# Side-chain swaps in a nanobody against a DNA repair methyltransferase

The target, a bacterial methylated-DNA--protein-cysteine methyltransferase: MACARQLKEYFDGTRRHFDLPLGPRGTEFQLRVWEALTQIPYGQTRSYRDIALAIGKPTAVRAVGAANGRNPLPIVVPCHRVIGSDGSLTGFAGGLEAKTRLLQLEGSLI

The starting binder, a nanobody (VHH): QVQLQESGGGLVQPGGSLRLSCAASGTISRNYIMGWYRQAPGKERELVASIFRDGGATYAESVEGRFTISRDNVKNTLYLQMNSLKPEDTAMYYCRDFYYDSWGQGTQVTVSS

In silico complex, binder last:
Amino acid sequence: MACARQLKEYFDGTRRHFDLPLGPRGTEFQLRVWEALTQIPYGQTRSYRDIALAIGKPTAVRAVGAANGRNPLPIVVPCHRVIGSDGSLTGFAGGLEAKTRLLQLEGSLI
Amino acid sequence: QVQLQESGGGLVQPGGSLRLSCAASGTISRNYIMGWYRQAPGKERELVASIFRDGGATYAESVEGRFTISRDNVKNTLYLQMNSLKPEDTAMYYCRDFYYDSWGQGTQVTVSS
Repeated sequence: MACARQLKEYFDGTRRHFDLPLGPRGTEFQLRVWEALTQIPYGQTRSYRDIALAIGKPTAVRAVGAANGRNPLPIVVPCHRVIGSDGSLTGFAGGLEAKTRLLQLEGSLI
Repeated sequence: QVQLQESGGGLVQPGGSLRLSCAASGTISRNYIMGWYRQAPGKERELVASIFRDGGATYAESVEGRFTISRDNVKNTLYLQMNSLKPEDTAMYYCRDFYYDSWGQGTQVTVSS
């Protein structure tokens, strides 16, 4: 199974990029948010505000947060890499402990 | 890594047109989100336009219908066609690559009679 193998490699620290066919369904706004998430490199983060700006909806920061939380493919679409502008973790579908561990695995949080 | 260099700015009369270019050194994927931003004196940098993986674009309300963002992946170049220019469009214009979080140094656009 390509997905299971790639996730194992990610958690083993030997994979930083996923090569999987993705076709999530959602509104156009959600799809733009999820596209932007896939373009946050391993080991880096972006703010919710930066995502809103990048997709051309600079006033939609809360809606970006909602779309981030409705991500159907966590880890593969890296919603854990989005944090508050002040560095706060704020939310994650798997809980803040899981988000912390994913960021620590990637080296973006100590 | 990518380095971005803007060009095509200058002085133009109201109602005129300019075409900005942003050349990328290194490999630009046509799949990366890129955008044009601008900063007028005494103001914060603001989004002008973004282009997405599928070639779709979004625009700030103030420029919609007058500006067109486009990308040539063969030339590794991002463009901004600016028509019907107004004095309010006077600013330093920057291109940005979202994946690399890279910015160019900017090109000045001045619209005055």

The site spans two target helices, one bearing Arg32, Glu35, Ala36 and Gln39, the other Asp50, Ile51, Ala54 and Ile55, with Pro41 and Arg46 in the loop between them. All three binding loops of the nanobody, CDR1 to CDR3, reach this surface.

Numbering is sequential along each chain rather than by an antibody scheme. Below, residues belong to the binder unless marked as the target's, and "the template" is the best design so far. All structures and binding effects are computed estimates that await experimental testing.

## Trial 1: Lysine in place of Thr58

Would this CDR2 swap be predicted to mature affinity?

Result: No, predicted affinity erodes sharply. Thr58 only grazes target Ile55 and Gly56, yet the lysine variant has no reliable modelled placement. A long, positive side chain may be unwelcome near target Arg32.

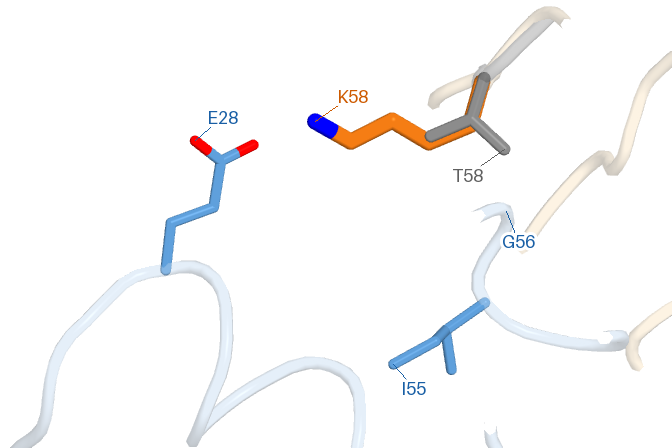
Lysine (orange) in place of Thr58 (gray), with target Glu28, Ile55 and Gly56 in blue. In every panel, a dashed line is a polar contact in that particular model; the text follows the consensus of the predictions, so the two can differ.

## Trial 2: Methionine in place of Tyr32

Would this variant be a stronger or a weaker candidate for binding?

Result: Much weaker, the prediction suggests. Tyr32 in CDR1 merely brushes target Gln39, but with methionine no convincing complex emerges. That faint contact does not explain so large a loss.

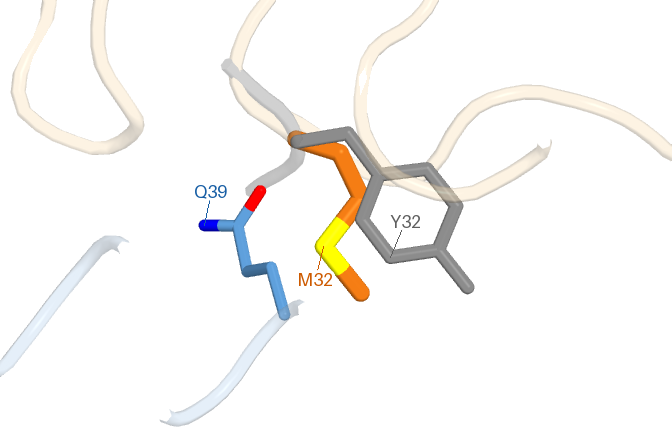
Methionine in place of Tyr32, beside target Gln39.

## Trial 3: Aspartate in place of Tyr32, isoleucine in place of Phe52

Do these swaps reduce how well the binder holds the target?

Result: Yes, the predicted hold is greatly reduced. Phe52 in CDR2 lies against target Arg32, Glu35 and Ile55, while Tyr32 hardly reaches target Gln39. The variant cannot be placed with confidence, perhaps because of altered packing or the new negative charge.

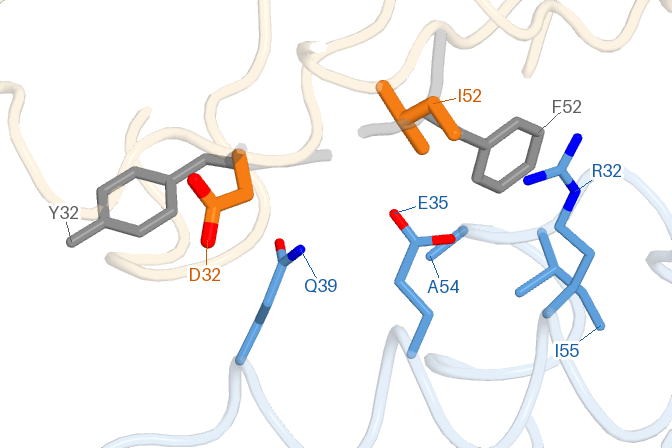
Isoleucine in place of Phe52 and aspartate in place of Tyr32, overlaid on the template's pose with target Arg32, Glu35, Gln39 and Ile55.

## Trial 4: Threonine in place of Phe52

Claim: this variant binds better than the template. Agree or disagree?

Result: Disagree; it is predicted to bind far worse. Changing Phe52 alone is enough to leave the binding mode uncertain. Short, branched threonine probably cannot span the distance between target Arg32, Glu35 and Ile55.

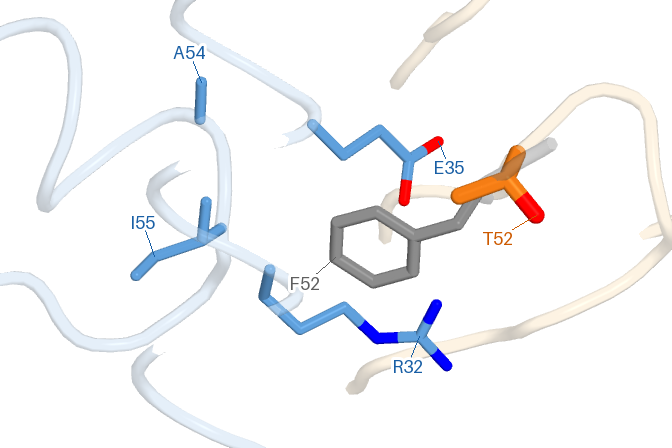
Threonine in place of Phe52, overlaid on the template's pose with target Arg32, Glu35, Ala54 and Ile55.

## Trial 5: Serine in place of Asp54, asparagine in place of Asp101

Is this variant a stronger binder than the template?

Result: No, it is computed to be weaker. Asp54 in CDR2 forms a salt bridge with target Arg32, which serine scarcely reaches. In CDR3, asparagine rests against target Arg46 as Asp101 does, while Phe98 loses contact with target Ile40. The missing salt bridge is a plausible cause, though neither swap is tested alone.

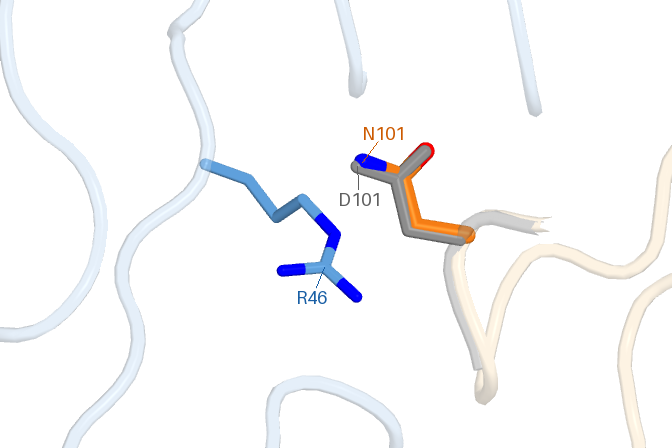
Asparagine in place of Asp101, beside target Arg46.

## Trial 6: Leucine in place of Tyr32, methionine in place of Phe98

Does this variant lose affinity for the target?

Result: Yes, much of the predicted affinity is lost. Phe98 nestles between the helices, against target Ala36, Gln39, Ile40, Arg46, Ile51 and Ala54. The variant finds no dependable fit. Methionine may fill that hollow less well, but peripheral Tyr32 has already proved sensitive to replacement.

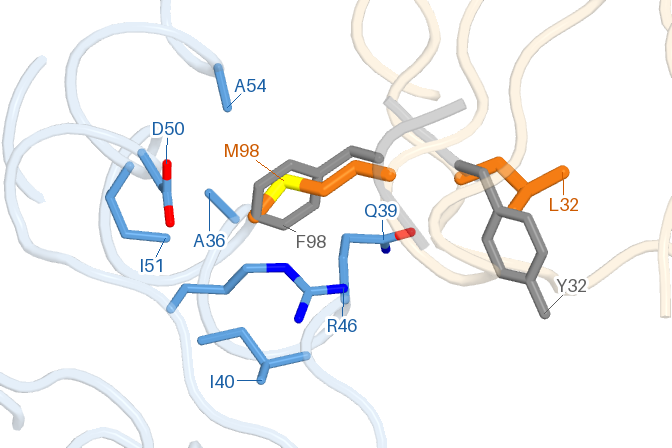
Methionine in place of Phe98 and leucine in place of Tyr32, with target Ala36, Gln39, Arg46, Ile51 and Ala54.

## Trial 7: Proline in place of Ile33, valine in place of Phe98

Would this pair count as an affinity-maturing change?

Result: No, modelled affinity erodes severely. Ile33 in CDR1 touches target Glu35, Ala36 and Gln39, and its backbone hydrogen-bonds to that glutamine. Proline lacks a backbone NH, and valine is much smaller than Phe98, so either could explain why no clear binding mode remains.

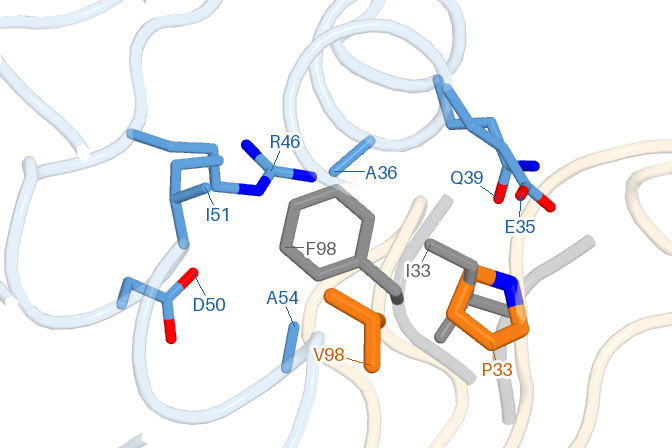
Valine in place of Phe98 and proline in place of Ile33, overlaid on the template's pose with target Ala36, Gln39, Arg46 and Ile51.

## Trial 8: Threonine in place of Arg96

Would this swap make a stronger or a weaker candidate?

Result: Neither; it is predicted to be about equivalent, and the template stays. Arg96 in CDR3 sits near target Arg46, another positive charge, whereas threonine makes no lasting target contact. The apparent repulsion seems to cost little.

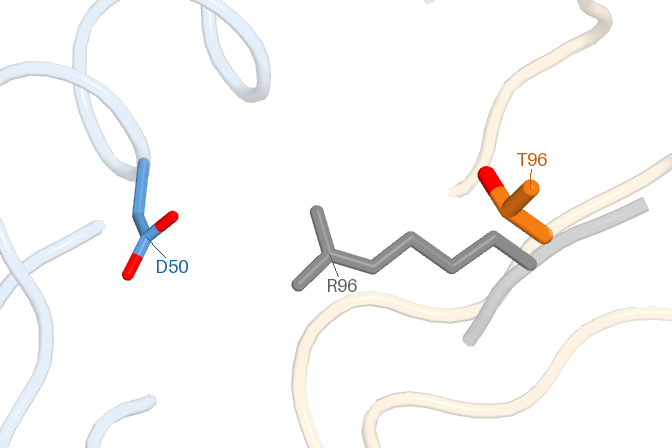
Threonine in place of Arg96, with target Asp50.

## Trial 9: Threonine in place of Tyr32, serine in place of Arg53

Do these swaps loosen the binder's hold?

Result: No, the predicted hold becomes firmer, and both enter the template. Arg53 in CDR2 leans on target Glu35 and bonds to it through the backbone. Serine keeps that hydrogen bond and adds another from its hydroxyl, a good partner for a carboxylate. Thr32 skims target Gln39 as tyrosine does, and Phe98 loses contact with target Ile40. The new bond may drive the gain, but the swaps are not separated.

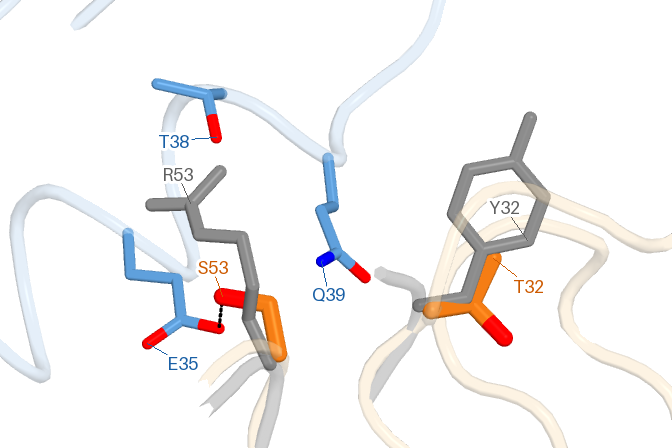
Serine in place of Arg53 and threonine in place of Tyr32, with target Glu35, Thr38 and Gln39.

## Trial 10: Methionine in place of Phe52

Claim: this variant is a better binder than the template. Agree or disagree?

Result: Agree, it is predicted to bind better and becomes the template. Methionine meets the same target residues as the ring: Arg32, Glu35 and Ile55. Long, nonpolar and flexible, it may let its neighbours settle differently. Ile33 trades target Glu35 for target Ala54, framework Leu47 reaches target Pro58, and Ser53 gains a hydrogen bond to target Gln39, although Phe98 leaves target Ala36.

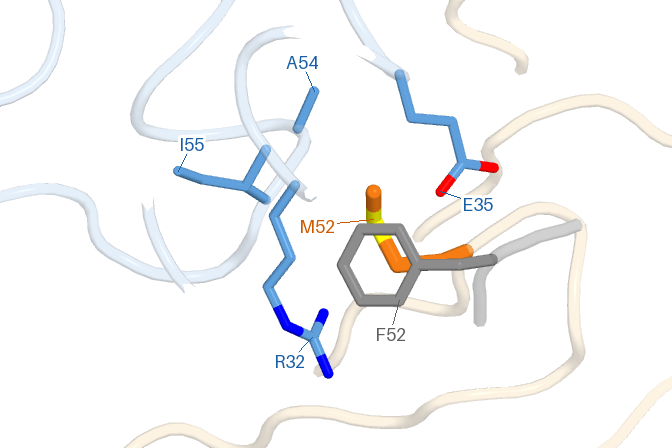
Methionine in place of Phe52, with target Arg32, Glu35, Ala54 and Ile55.

## Trial 11: Arginine in place of Ser53, leucine in place of Asp54

Does this pair give a stronger binder than the template?

Result: No, a weaker one is predicted. Restoring arginine keeps the backbone bond to target Glu35 but removes serine's hydrogen bonds to target Glu35 and Gln39. Asp54 now lies near the like charge of target Glu35, and leucine makes no steady contact. Any relief from repulsion appears too small to offset the lost bonds.

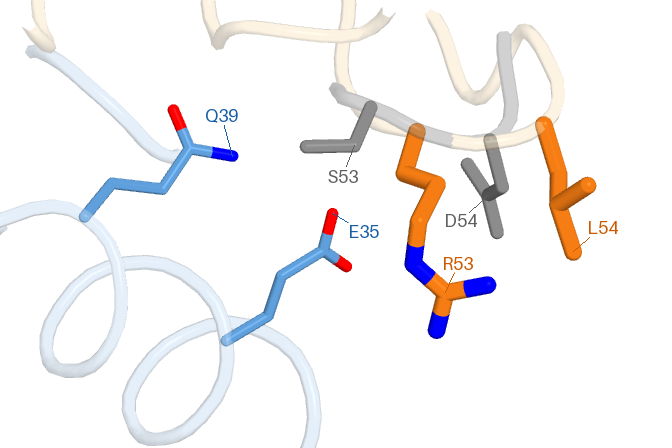
Arginine in place of Ser53 and leucine in place of Asp54, with target Glu35 and Gln39.

## Trial 12: Alanine in place of Ile33

Does this swap cost the binder affinity?

Result: Yes, a large loss is predicted. Ile33 fits against target Ala36, Gln39 and Ala54, and the alanine variant has no trustworthy docked position. A lone methyl group probably leaves a gap over those small target alanines.

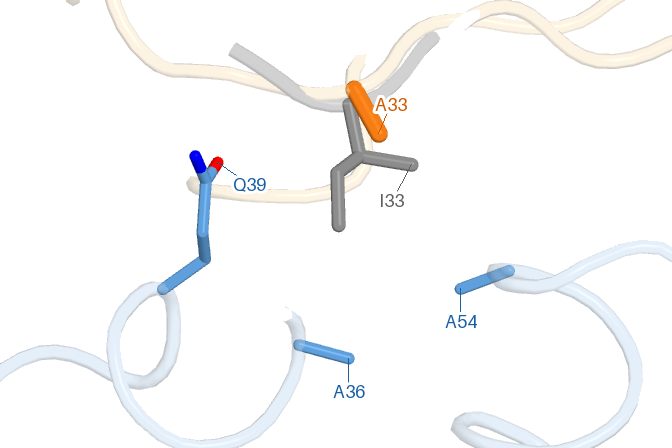
Alanine in place of Ile33, overlaid on the template's pose with target Ala36, Gln39 and Ala54.

## Trial 13: Lysine in place of Arg30, aspartate in place of Ser50

Would these swaps be expected to mature affinity?

Result: No, computed affinity falls steeply. Arg30 in CDR1 only skirts target Thr38 and Gln39, while Ser50 in CDR2 hydrogen-bonds to the backbone of target Ala54. The variant's placement is unresolved. Aspartate may be repelled by carbonyl oxygens at the helix end, though the lysine cannot be cleared of blame.

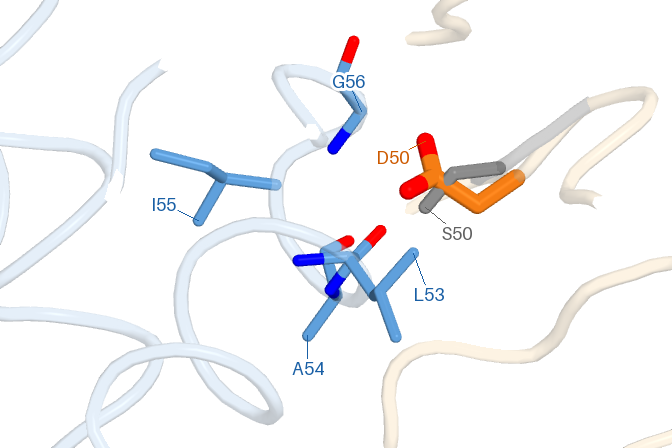
Aspartate in place of Ser50, overlaid on the template's pose with target Leu53, Ala54, Ile55 and Gly56.

## Trial 14: Valine in place of Met52, asparagine in place of Arg96

Would this variant be a stronger or a weaker candidate?

Result: Far weaker, by prediction. No credible complex forms to show what becomes of the packing against target Arg32, Glu35 and Ile55. Arg96, near target Arg46, tolerates threonine in trial 8, so suspicion falls on valine, which is short and branches close to the backbone.

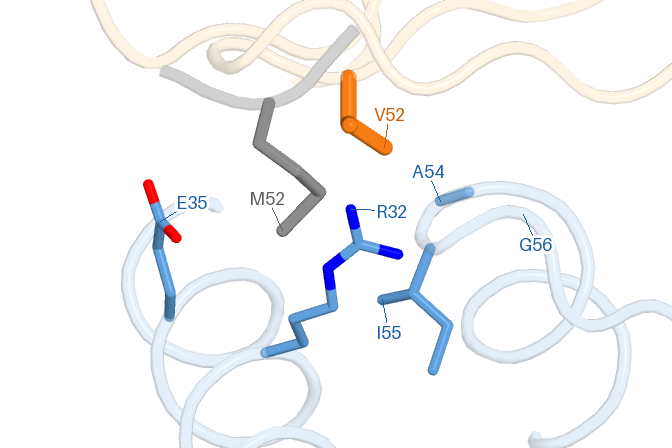
Valine in place of Met52, with target Arg32, Glu35 and Ile55.

## Trial 15: Valine in place of Asn31, tryptophan in place of Asp101

Does this pair weaken the hold on the target?

Result: No, the modelled hold becomes firmer, and both swaps join the template. Valine in CDR1 keeps Asn31's backbone hydrogen bond to target Gln39. Tryptophan retains contact with target Arg46 and extends to target Asp50. Elsewhere, Ser53 loses its bond to target Gln39, and Arg96 no longer crowds target Arg46. A broad aromatic ring suits arginine's flat charged group and may explain the gain, though valine could contribute.

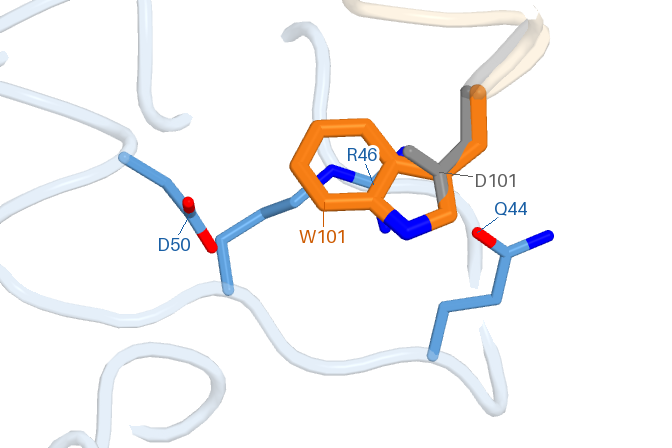
Tryptophan in place of Asp101, with target Gln44, Arg46 and Asp50.

## Trial 16: Phenylalanine in place of Ile33, aspartate in place of Ser50

Claim: these swaps improve on the template. Agree or disagree?

Result: Disagree; predicted binding is far worse. The variant takes up no well-defined position. Phenylalanine may be too bulky where Ile33 meets target Ala36, Gln39 and Ala54. Aspartate again replaces a hydrogen-bond partner for the backbone of target Ala54, making it a repeat suspect, although never tested alone.

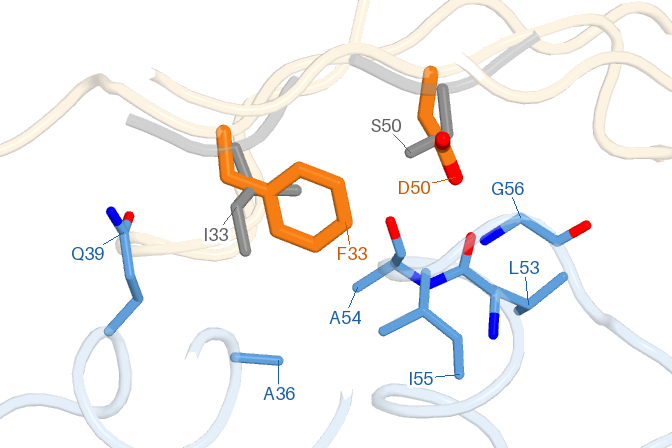
Phenylalanine in place of Ile33 and aspartate in place of Ser50, overlaid on the template's pose with target Ala36, Gln39, Ala54 and Gly56.

## Trial 17: Valine in place of Ser50, glutamine in place of Phe98

Is this variant a stronger binder than the template?

Result: No, it is computed to be roughly equivalent, so the template stays. Valine exchanges serine's hydrogen bond for packing against target Ala54, Ile55 and Gly56. Of Phe98's broad contacts, glutamine keeps only target Ala54.

CDR1 also adjusts. Arg30 meets target His17 and forms a backbone bond to target Gln39, and Thr32 hydrogen-bonds to target Glu35. Val31 and Ile33 lose their backbone bonds to target Gln39, and Ile33 leaves target Ala54. The gains and losses may cancel.

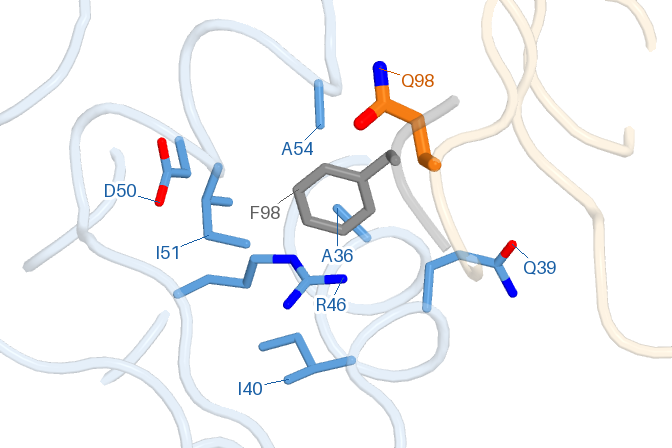
Glutamine in place of Phe98, with target Ala36, Gln39, Arg46, Ile51 and Ala54.

## Trial 18: Arginine in place of Met52, threonine in place of Tyr99

Does this variant lose affinity?

Result: Yes, predicted affinity drops heavily. Tyr99 in CDR3 covers target Gln39 and Pro41, and its backbone bonds to target Arg46. Threonine offers less surface, while arginine would bring positive charge to where Met52 meets target Arg32. Either might account for the lack of a reliable complex.

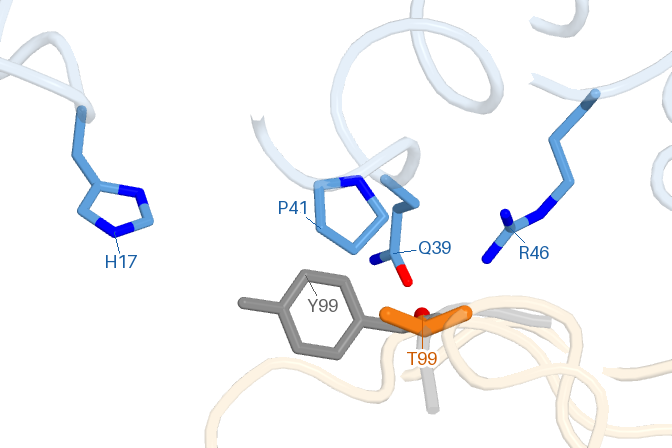
Threonine in place of Tyr99, overlaid on the template's pose with target His17, Gln39, Pro41 and Arg46.

## Trial 19: Leucine in place of Phe98, asparagine in place of Tyr99

Would this pair be considered affinity-maturing?

Result: No, it is expected to erode affinity greatly. The swaps remove the ring between the target helices and the ring over target Pro41, and the binding mode becomes uncertain. Smaller side chains may also give less support to the backbone bonds with target Arg46, but each swap's share is unknown.

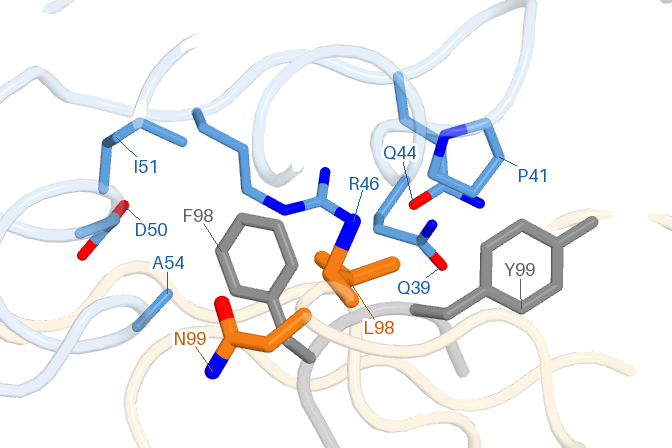
Leucine in place of Phe98 and asparagine in place of Tyr99, with target Gln39, Pro41, Arg46 and Ile51.

## The final design

The best design overall is the template from trial 15: QVQLQESGGGLVQPGGSLRLSCAASGTISRVTIMGWYRQAPGKERELVASIMSDGGATYAESVEGRFTISRDNVKNTLYLQMNSLKPEDTAMYYCRDFYYWSWGQGTQVTVSS

It carries valine in place of Asn31, threonine in place of Tyr32, methionine in place of Phe52, serine in place of Arg53 and tryptophan in place of Asp101. It is predicted to bind far better than the starting nanobody, with a confidently modelled interface.

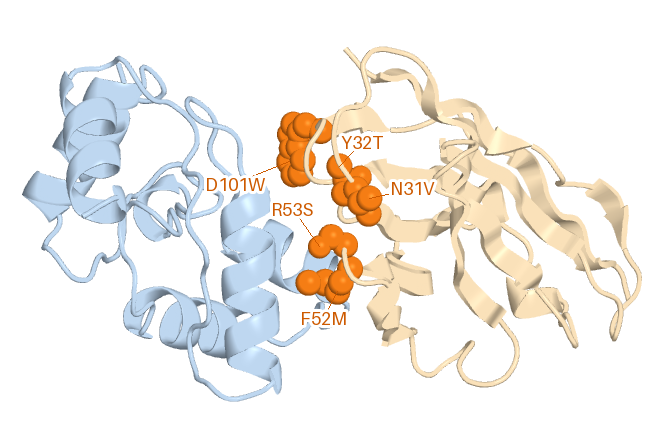
The final complex, with the target pale blue, the binder pale orange and side chains that differ from the start as orange spheres.

## What this target wants from a binder

The predictions favor nonpolar packing across both helices. Position 33 suits a medium-sized side chain, with isoleucine covering target Ala36 and Ala54. Position 52 suits a long, uncharged one against target Arg32, Glu35 and Ile55, with methionine ahead of phenylalanine. In CDR3 they favor aromatic rings: Phe98 between the helices, Tyr99 over target Pro41, and Trp101 against target Arg46 and Asp50. Glutamine can nevertheless stand in at 98 when paired with valine at 50.

Hydrogen bonds surround this packing. The backbones of Val31 and Ile33 engage target Gln39, and those of Phe98 and Tyr99 engage target Arg46. Small hydroxyl side chains supply the rest: Ser50 to the backbone of target Ala54, Ser53 to target Glu35, and Thr58 to target Arg32.

The predictions argue most directly against methionine at 32, alanine at 33, threonine at 52 and lysine at 58. Less certainly, since the evidence comes from paired swaps, they disfavor proline or phenylalanine at 33, aspartate at 50, isoleucine, valine or arginine at 52, and small polar side chains at 99.